# Editing an antibody Fv against a Salinivibrio DksA C4-type domain-containing protein

The target is a DksA C4-type domain-containing protein from Salinivibrio: MDTTTLAQLGRELNRERTELVATLTTRLREDWDKHCENLTISDLIKESQGVPGAIRCLGERLEKVDAALCAMDLEIYGLCADCESDIPLDDLMKDAAEQRCPQCRASNYYHHDPATRQATAGERKTV

The starting Fv, with heavy (HC) and light (LC) chains each numbered sequentially: VH: QVQLVQSGAEVKKPGSSVKVSCKASGYIFLVMTINWVRQAPGQGLEYLGIINMLSGSTNYNEKFKGRVTITADKSTSTAYMELSSLRSEDTAVYYCARLFIVRRKRSSNLDVWGQGTMVTVSS VL: DVVMTQSPLSLPVTLGQPASISCRSSQSLVDSNGNIRLYWFQQRPGQSPRRLIYQASNRSSGVPDRFSGSGSGTDFTLKISRVEAEDVGVYYCMQRVQVIATFGQGTKLEIK

Structure prediction before any mutation:
């Protein structure tokens, strides 16, 4: 991935993180009377997990966006978290916070069936 | 700096289970995959499985399918490996590790191993 | 499963002399992006393992330049140009072309 594209994706992630923090902080204050303006991002995510609905979903997105920025800082951005294969650029352009390559996303080693236990886990996968 | 700190040694009876913890210290636990590897006394390294700390996604060595379960608690930055139906051949040092980080500019110490947890299975 | 075979399994070496460890895989370790998913680890007596080489030929930080890795496809070599006393230990190759890694048997390096 070239330096210009990496910088573009980083700017998109930073903008989204800023917007998510602002939205979460506002909603927690207005809807739940929680004052979270001085929390770290990690602590803000933890607070959002204790609240159902849209706030939890925003917190989950913030966690994913923050993890992608951490990966950039560590110079491992764009590697699949499961197998370390390159994530296709087209996937990162669709969602800059994408963590998994298509092969690992397609692999389902856990099937949850409400009527029975999951049948198989750990189906064979190729990196 | 990231460290992996494991729970203490365990002595177990055959047929029981053991759960080893691996706490990641440092800010970057959300981007970590935690690998589990064991080493029987005088033997080589054997891979057990892997967990993505953010998603909870796991993969297991089929040799241990059904006996090994790997989980994560994001709130405490801790991964767990549970091995059930223990046998004497499961006596080993169990390691958690971050094995597969590729960095071009800062090829510093992102490969990190826990100190190991001795699990002894005896009657 | 990808089988990793090391040779020799025991390697006595005189201080200051070169050492060479072979690792062969049952399948190509080149992934769909052209990366070679072969890694070398060193385990000194009484210590946790540490990574020496990643992607067949790249030294990890803090690894002396007397260590070098080479190879492609299914045949790989770790070389130590001049063995020092601190190099005593067991060396493992490992593949990660599949989701589940596998290790070679290990090569025990000892000083004669």
């Amino acid at each position: 991935m070239d330096t210009t594209t990496l910088a573009q994706l980083g700017r998109e992630l930073n903008r989204e993180r800023t917007e998510l923090v602002a939205t979460l902080t506002t909603r927690l204050r207005e809807d739940w009377d929680k004052h979270c303006e001085n929390l770290t991002i990690s602590d803000l995510i933890k607070e959002s997990q204790g609240v159902p609905g849209a706030i939890r979903c925003l917190g989950e997105r913030l966690e994913k966006v923050d993890a992608a920025l951490c990966a950039m800082d560590l110079e491992i951005y764009g590697l699949c978290a499961d197998c370390e294969s390159d994530i296709p650029l087209d996937d990162l352009m669709k969602d800059a916070a994408e963590q998994r390559c298509p092969q690992c996303r397609a692999s389902n080693y856990y099937h949850h069936d409400p009527a029975t236990r999951q049948a198989t886990a750990g189906e064979r996968k190729t990196v | 700096q990231v460290q992996l700190v494991q729970s203490g040694a365990e002595v177990k009876k055959p047929g029981s289970s053991v759960k080893v913890s691996c706490k990641a210290s440092g800010y970057i636990f959300l981007v970590m995959t935690i690998n589990w590897v064991r080493q029987a006394p005088g033997q080589g390294l054997e891979y057990l499985g892997i967990i993505n700390m953010l998603s909870g996604s796991t993969n297991y060595n089929e040799k241990f399918k059904g006996r090994v379960t790997i989980t994560a608690d994001k709130s405490t930055s801790t991964a767990y490996m549970e091995l059930s139906s223990l046998r004497s051949e499961d006596t080993a040092v169990y390691y958690c590790a971050r094995l597969f980080i590729v960095r071009r500019k800062r090829s510093s110490n992102l490969d990190v191993w826990g100190q190991g947890t001795m699990v002894t299975v005896s009657s | 499963d990808v089988v990793m075979t090391q040779s020799p399994l025991s390697l006595p070496v005189t201080l200051g002399q070169p050492a060479s460890i072979s690792c062969r895989s049952s399948q190509s370790l080149v992934d769909s992006n052209g990366n070679i998913r072969l890694y070398w680890f060193q385990q000194r007596p009484g210590q946790s393992p540490r990574r020496l080489i990643y992607q067949a030929s790249n030294r990890s930080s803090g690894v002396p330049d007397r260590f070098s890795g080479s190879g492609s496809g299914t045949d790989f070599t770790l070389k130590i140009s001049r063995v020092e006393a601190e190099d005593v230990g067991v060396y493992y190759c490992m593949q990660r072309v599949q989701v589940i890694a596998t290790f070679g048997q290990g090569t025990k390096l000892e000083i004669k």

All structures and binding changes here are computed predictions, not laboratory measurements.

## HC phenylalanine 100 to asparagine, LC arginine 96 to methionine

In the starting design, our first parent, HC Phe100 rests against target Glu84, and LC Arg96 hydrogen-bonds to the backbone of target Asp82. Taken together, the edits appear to disfavor predicted binding, so the parent stays.

The mutant cannot be placed reliably on the target. Losing either the aromatic ring or arginine's hydrogen-bond donors could be responsible.

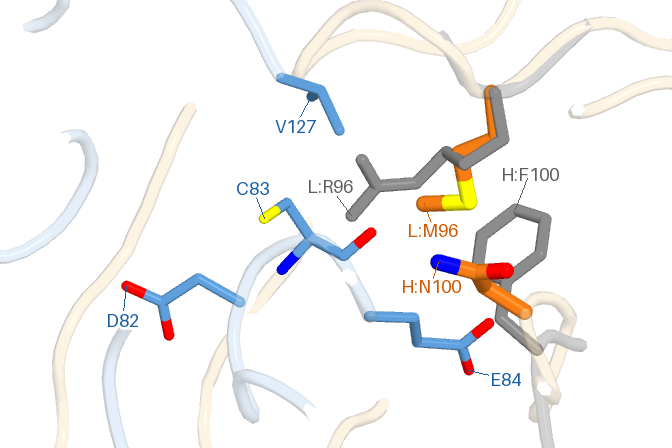
HC Asn100 and LC Met96 are overlaid on the parent's pose near target Asp82, Cys83 and Glu84, with old side chains gray, new ones orange and target residues blue. The close-ups each come from a single predicted structure, whose polar contacts are dashed; a bond that most other predictions lack is treated as absent in the text.

## HC phenylalanine 100 to lysine, HC leucine 110 to tryptophan

HC Phe100 again gives up its ring beside target Glu84, while HC Leu110 has no consistent target contact. With these edits introduced, predicted affinity falls, and neither is kept.

No dependable binding geometry emerges. Lysine might seem a natural partner for glutamate, but charge may not replace a ring's packing, or the bulky tryptophan may disturb the loop.

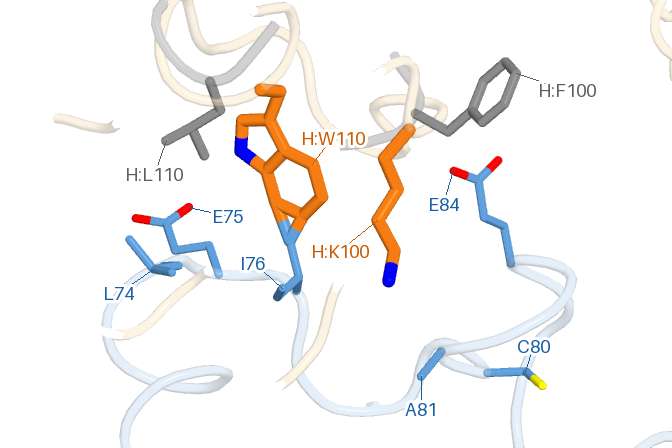
HC Lys100 and Trp110 are shown with target Leu74, Ile76, Ala81 and Glu84.

## HC valine 31 to proline, HC leucine 54 to isoleucine

HC Val31 sits against target Ala67, Ala71 and Ile76, and HC Leu54 against target Glu63 and Gln99. If the binder undergoes both edits, its complex is expected to form less readily. The parent stands.

The mutant's contacts are uncertain. Both edits stay nonpolar, which suggests a problem of shape: proline restricts the backbone, and isoleucine branches closer to it than leucine does.

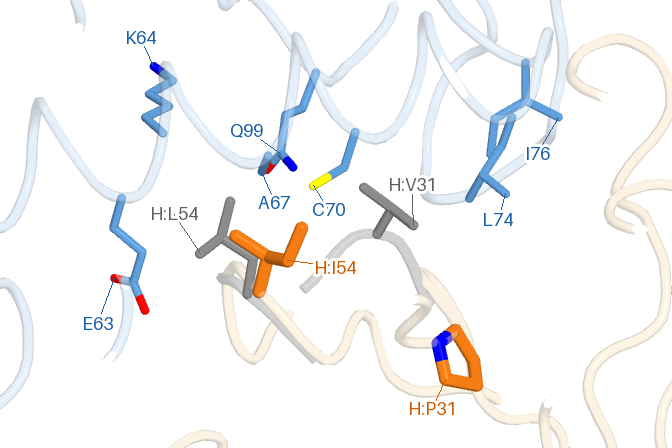
HC Pro31 and Ile54 are overlaid on the parent's pose near target Glu63, Ala67, Ile76 and Gln99.

## HC tyrosine 27 to isoleucine, LC arginine 96 to glutamate

HC Tyr27 only grazes target Cys70, while LC Arg96 bonds to the backbone of target Asp82. Incorporating the edits is predicted to reduce affinity, and both are dropped.

The modelled complex is too uncertain to read. Glutamate cannot donate arginine's hydrogen bond and may repel target Asp82, although the HC edit could also contribute.

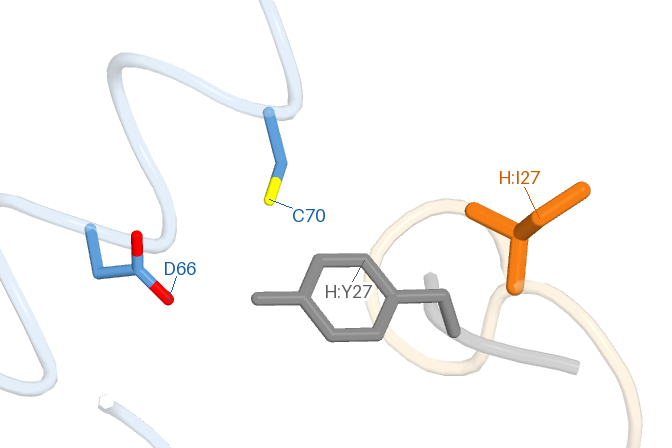
HC Ile27 is overlaid on the parent's pose beside target Asp66 and Cys70.

## HC threonine 58 to valine, LC arginine 96 to asparagine

HC Thr58 brushes target Tyr109, and LC Arg96 reaches the backbone of target Asp82. The edits render the binder less potent in predicted binding, leaving the parent unchanged.

Again there is no trustworthy placement. Asparagine may be too short to keep the bond. Methionine, glutamate and asparagine at LC 96 all accompany losses, suggesting that arginine matters, though none is tested alone.

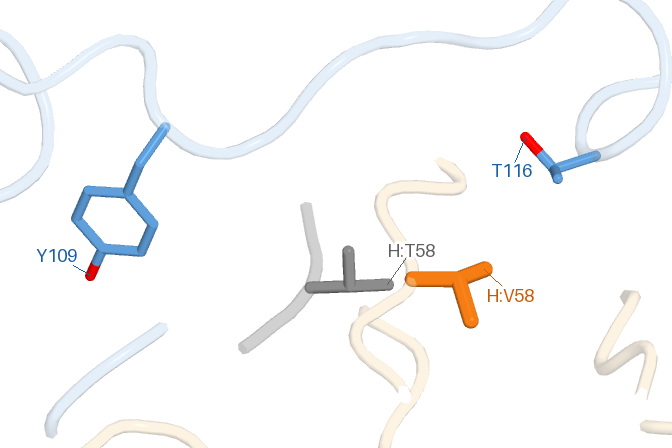
HC Val58 is shown with target Tyr109 and Thr116.

## LC asparagine 35 to aspartate, LC arginine 37 to lysine

In CDR-L1, LC Asn35 lightly contacts target Asp86, and LC Arg37 hydrogen-bonds to the backbone of target Cys83. Taken as a pair, the edits appear binding-neutral in the prediction and are not carried forward.

LC Lys37 keeps the backbone bond and adds a hydrogen bond to target Ser85, while LC Asp35 skims target Ser85 and Asp86. The binder shifts, gaining contacts that include a salt bridge from LC Arg51 to target Glu84, but HC Val31 leaves target Ala71. Extra contacts need not improve a design.

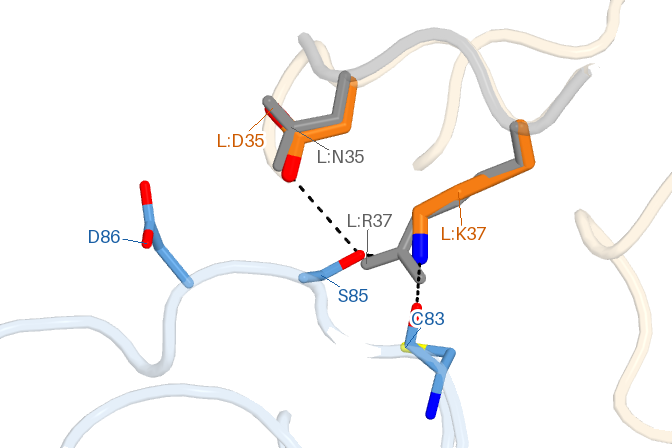
LC Asp35 and Lys37 are shown near target Cys83, Ser85 and Asp86, with the parent overlaid on the new pose.

## HC threonine 33 to serine, HC asparagine 109 to leucine

HC Thr33, in CDR-H1, leans on target Ala81, while HC Asn109, in CDR-H3, makes no lasting contact. With these edits introduced, predicted affinity rises sharply. This mutant becomes the parent.

HC Ser33 hydrogen-bonds to target Asp82 and to the backbone of target Ala81, including a bond between the two main chains. HC Leu109 only grazes target Leu74 and Ile76. As the binder resettles, HC Leu30 and Asn52 bond to target Gln99, and HC Met32 meets target Ile76. Removing threonine's methyl group plausibly lets the backbones approach, though either edit may drive the gain.

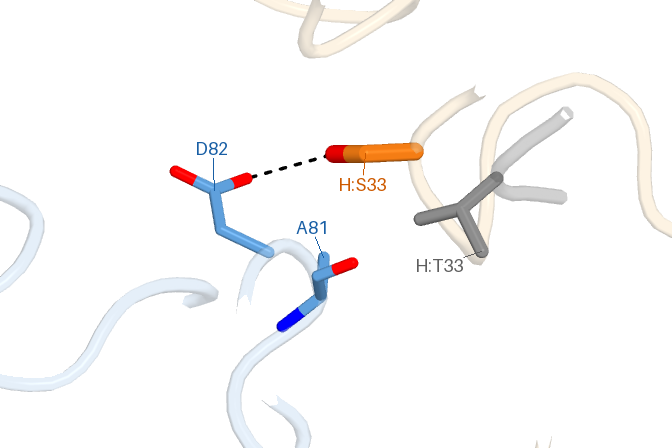
HC Ser33 is shown with target Ala81 and Asp82.

## HC isoleucine 50 to arginine, HC asparagine 59 to arginine

In CDR-H2, HC Ile50 lies against target Asp82, while HC Asn59 touches target Ser107 and bonds to the backbone of target Tyr109. If the binder takes both arginines, the complex is expected to form less readily, so neither is kept.

HC Arg50 bonds to the backbone of target Asp82, but HC Arg59 lands near target Arg100. The binder moves, and HC Leu30 and Asn52 lose their bonds to target Gln99. Charge repulsion and added bulk are plausible causes.

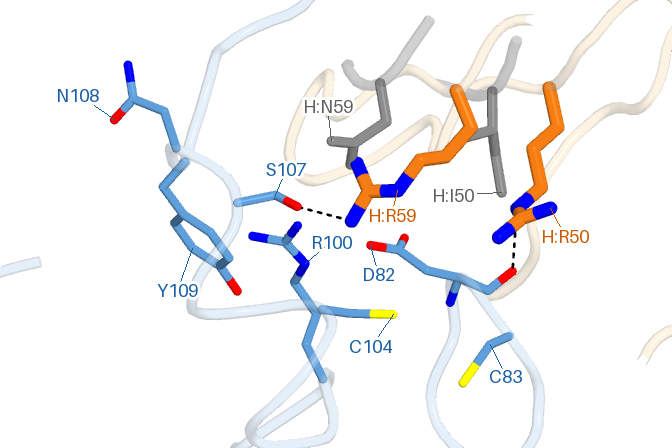
HC Arg50 and Arg59 are shown with target Asp82, Arg100, Ser107 and Tyr109.

## HC asparagine 52 to tyrosine, HC phenylalanine 100 to leucine

HC Asn52 hydrogen-bonds to target Asp82 and Gln99. In this parent, HC Phe100 only brushes target Ile76 and Glu84. Incorporating the edits is predicted to reduce affinity greatly, and the parent stays.

HC Tyr52 presses against target Ala81 and Asp82, bonding to the latter's backbone, while HC Leu100 skims target Glu84. The main-chain bond between HC Ser33 and target Ala81 disappears, as does HC Leu30's bond to target Gln99. The tyrosine ring may wedge a snug polar junction apart.

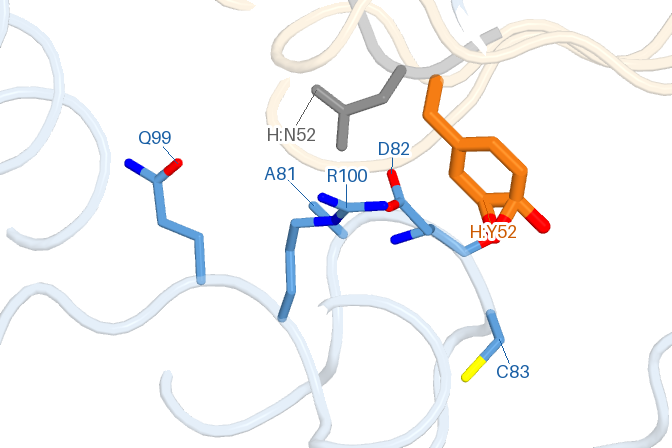
HC Tyr52 is shown with target Ala81, Asp82, Gln99 and Arg100.

## HC isoleucine 28 to proline, HC threonine 58 to alanine

HC Ile28 rests on target Leu74, and HC Thr58 lies loosely along the target loop from Asn108 to His111. The edits render the binder far more potent in predicted binding, and both carry forward.

HC Pro28 contacts target Cys70 as well as Leu74, and HC Ala58 forms a main-chain hydrogen bond with the backbone of target Tyr110. In the adjusted pose, HC Ser57 and LC Val99 meet target Tyr109. Proline may steady CDR-H1, while alanine, smaller than threonine or valine, may let the target loop draw closer. Their contributions cannot be separated.

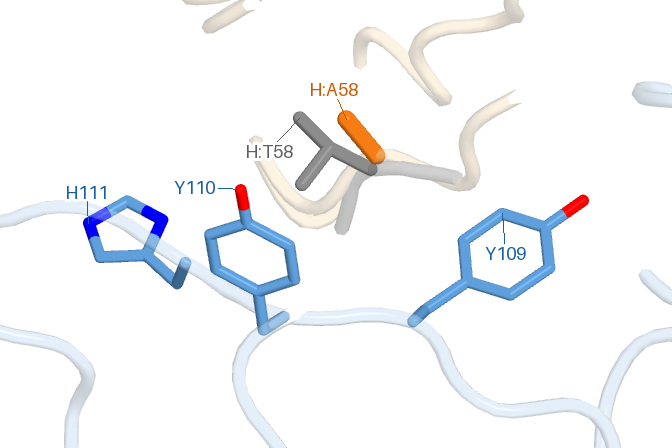
HC Ala58 is shown with target Tyr109, Tyr110 and His111.

## HC isoleucine 101 to glutamine, LC asparagine 35 to lysine

HC Ile101 contacts target Ile76 and Glu84, bonding to the latter through its backbone. LC Asn35 hydrogen-bonds to target Asp86. Taken together, the edits appear to favor predicted binding, making this mutant the parent.

HC Gln101 keeps only the backbone bond, and LC Lys35 hardly reaches target Asp86, so the edited residues' contacts do not explain the gain. It may arise nearby: HC Val102 now meets target Leu79, HC Arg104 bonds to the backbone of target Leu74, and HC Ile50 touches target Tyr109.

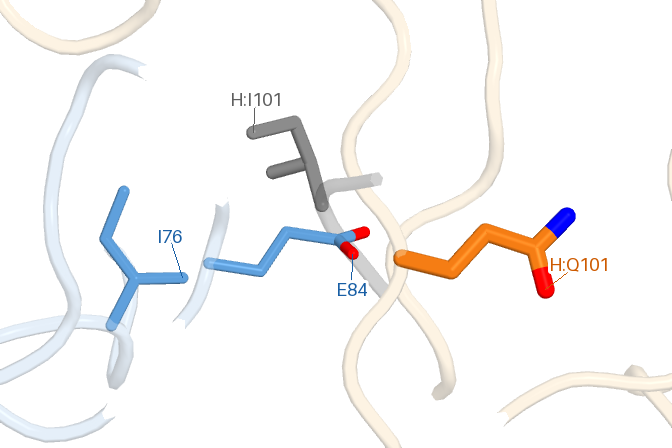
HC Gln101 is shown with target Ile76 and Glu84.

## HC methionine 32 to phenylalanine, HC asparagine 52 to phenylalanine

HC Met32 lies on target Ile76, and HC Asn52 bridges target Asp82 and Gln99. With both rings introduced, predicted affinity falls steeply, and the parent is retained.

HC Phe32 contacts target Leu74 and Ile76. HC Phe52 meets target Ala81, Gln99 and Arg100 but cannot make asparagine's hydrogen bonds. Despite new contacts elsewhere, HC Leu30 and Ser33 lose the same backbone bonds as with tyrosine, suggesting that HC 52 has little room for a ring.

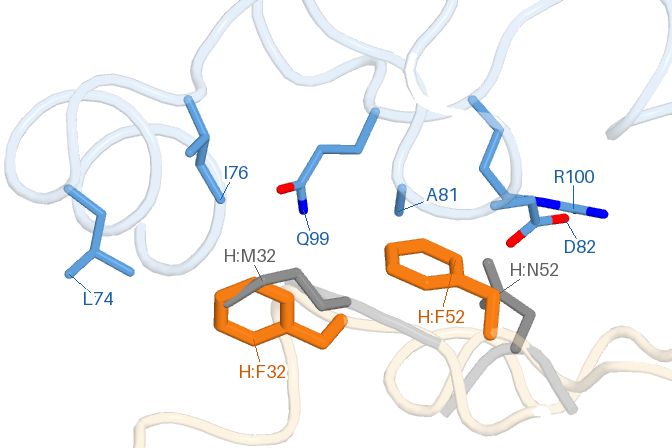
HC Phe32 and Phe52 are shown with target Leu74, Ile76, Ala81, Asp82 and Gln99.

## HC serine 33 to leucine, HC arginine 104 to glutamine

HC Ser33 bonds to target Ala81 and Asp82. HC Arg104 bonds to the backbone of target Leu74 and lies against target Glu75. The edits render the binder far less potent in predicted binding and are discarded.

No reliable arrangement is found. Leucine lacks serine's hydroxyl and probably crowds the target backbone, while glutamine removes a positive charge beside an acidic residue.

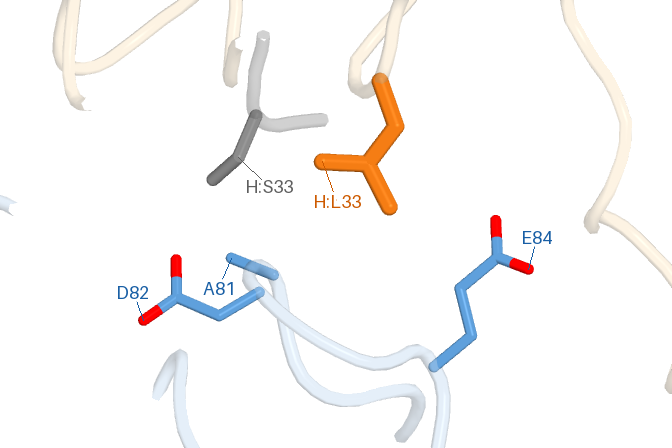
HC Leu33 is shown with target Ala81, Asp82 and Glu84.

## HC valine 31 to glutamate, LC valine 99 to glutamate

HC Val31 touches target Ala67 and Ile76, while LC Val99 nestles among target Gln103, Cys104, Ser107 and Tyr109. If the binder undergoes both edits, its complex is expected to form far less readily. Both valines stay.

The new contacts cannot be assigned with confidence. Burying a charge without a partner is costly, and either glutamate may pay that price.

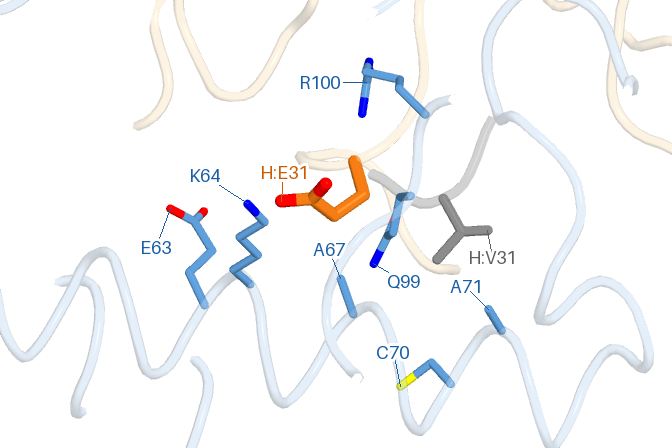
HC Glu31 is shown with target Glu63, Ala67, Cys70 and Ala71.

## HC serine 33 to isoleucine, HC phenylalanine 100 to histidine

HC Ser33 holds target Ala81 and Asp82, and HC Phe100 now sits among target Ile76, Leu79, Ala81 and Glu84. Incorporating the edits is predicted to reduce affinity greatly, so the parent remains.

The mutant's placement is unresolved. Isoleucine, like leucine, is probably too large for HC 33, and the more polar histidine may suit this largely nonpolar patch poorly.

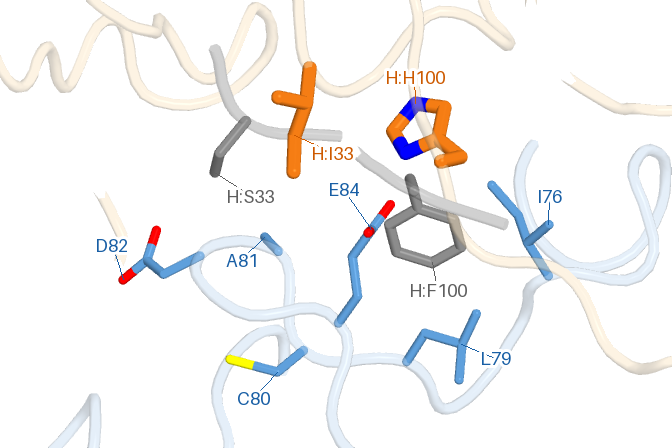
HC Ile33 and His100 are shown with target Ile76, Leu79, Ala81, Asp82 and Glu84.

## The resulting design

The best design, predicted to bind far better than the start, carries HC Pro28, Ser33, Ala58, Gln101 and Leu109, with LC Lys35: VH: QVQLVQSGAEVKKPGSSVKVSCKASGYPFLVMSINWVRQAPGQGLEYLGIINMLSGSANYNEKFKGRVTITADKSTSTAYMELSSLRSEDTAVYYCARLFQVRRKRSSLLDVWGQGTMVTVSS VL: DVVMTQSPLSLPVTLGQPASISCRSSQSLVDSNGKIRLYWFQQRPGQSPRRLIYQASNRSSGVPDRFSGSGSGTDFTLKISRVEAEDVGVYYCMQRVQVIATFGQGTKLEIK

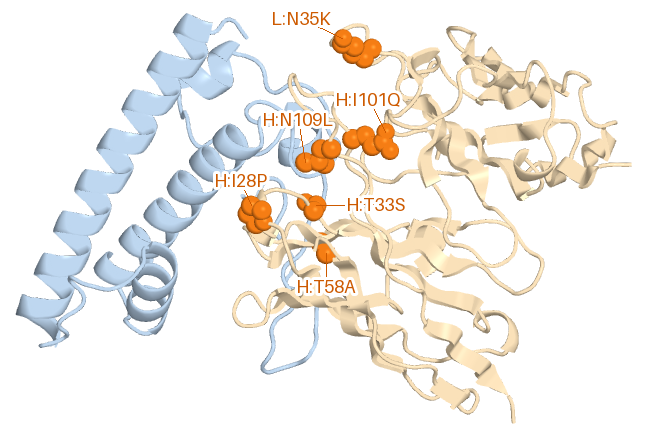
The final complex shows the target in pale blue and the binder in pale orange, with side chains that differ from the start as orange spheres.

## What this target wants from a binder

Because every edit comes paired, preferences at single positions are inferences. The predictions favor small polar side chains at target Ala81 and Asp82: serine at HC 33, and asparagine at HC 52, which also reaches target Gln99. Long, positive hydrogen-bond donors at LC 96 and 37 suit the backbone of target Asp82 and Cys83.

Around this center, they favor nonpolar packing, with HC Pro28, Val31, Met32 and Phe100 covering target Ala67, Cys70, Leu74, Ile76 and Leu79. LC Val99 lies against target Tyr109, and a small residue at HC 58 appears to permit backbone pairing with target Tyr110.

They disfavor bulk at HC 33, rings at HC 52, and replacing HC Phe100 or LC Arg96. They also argue against glutamate at HC 31 and LC 99, and against a positive charge facing target Arg100.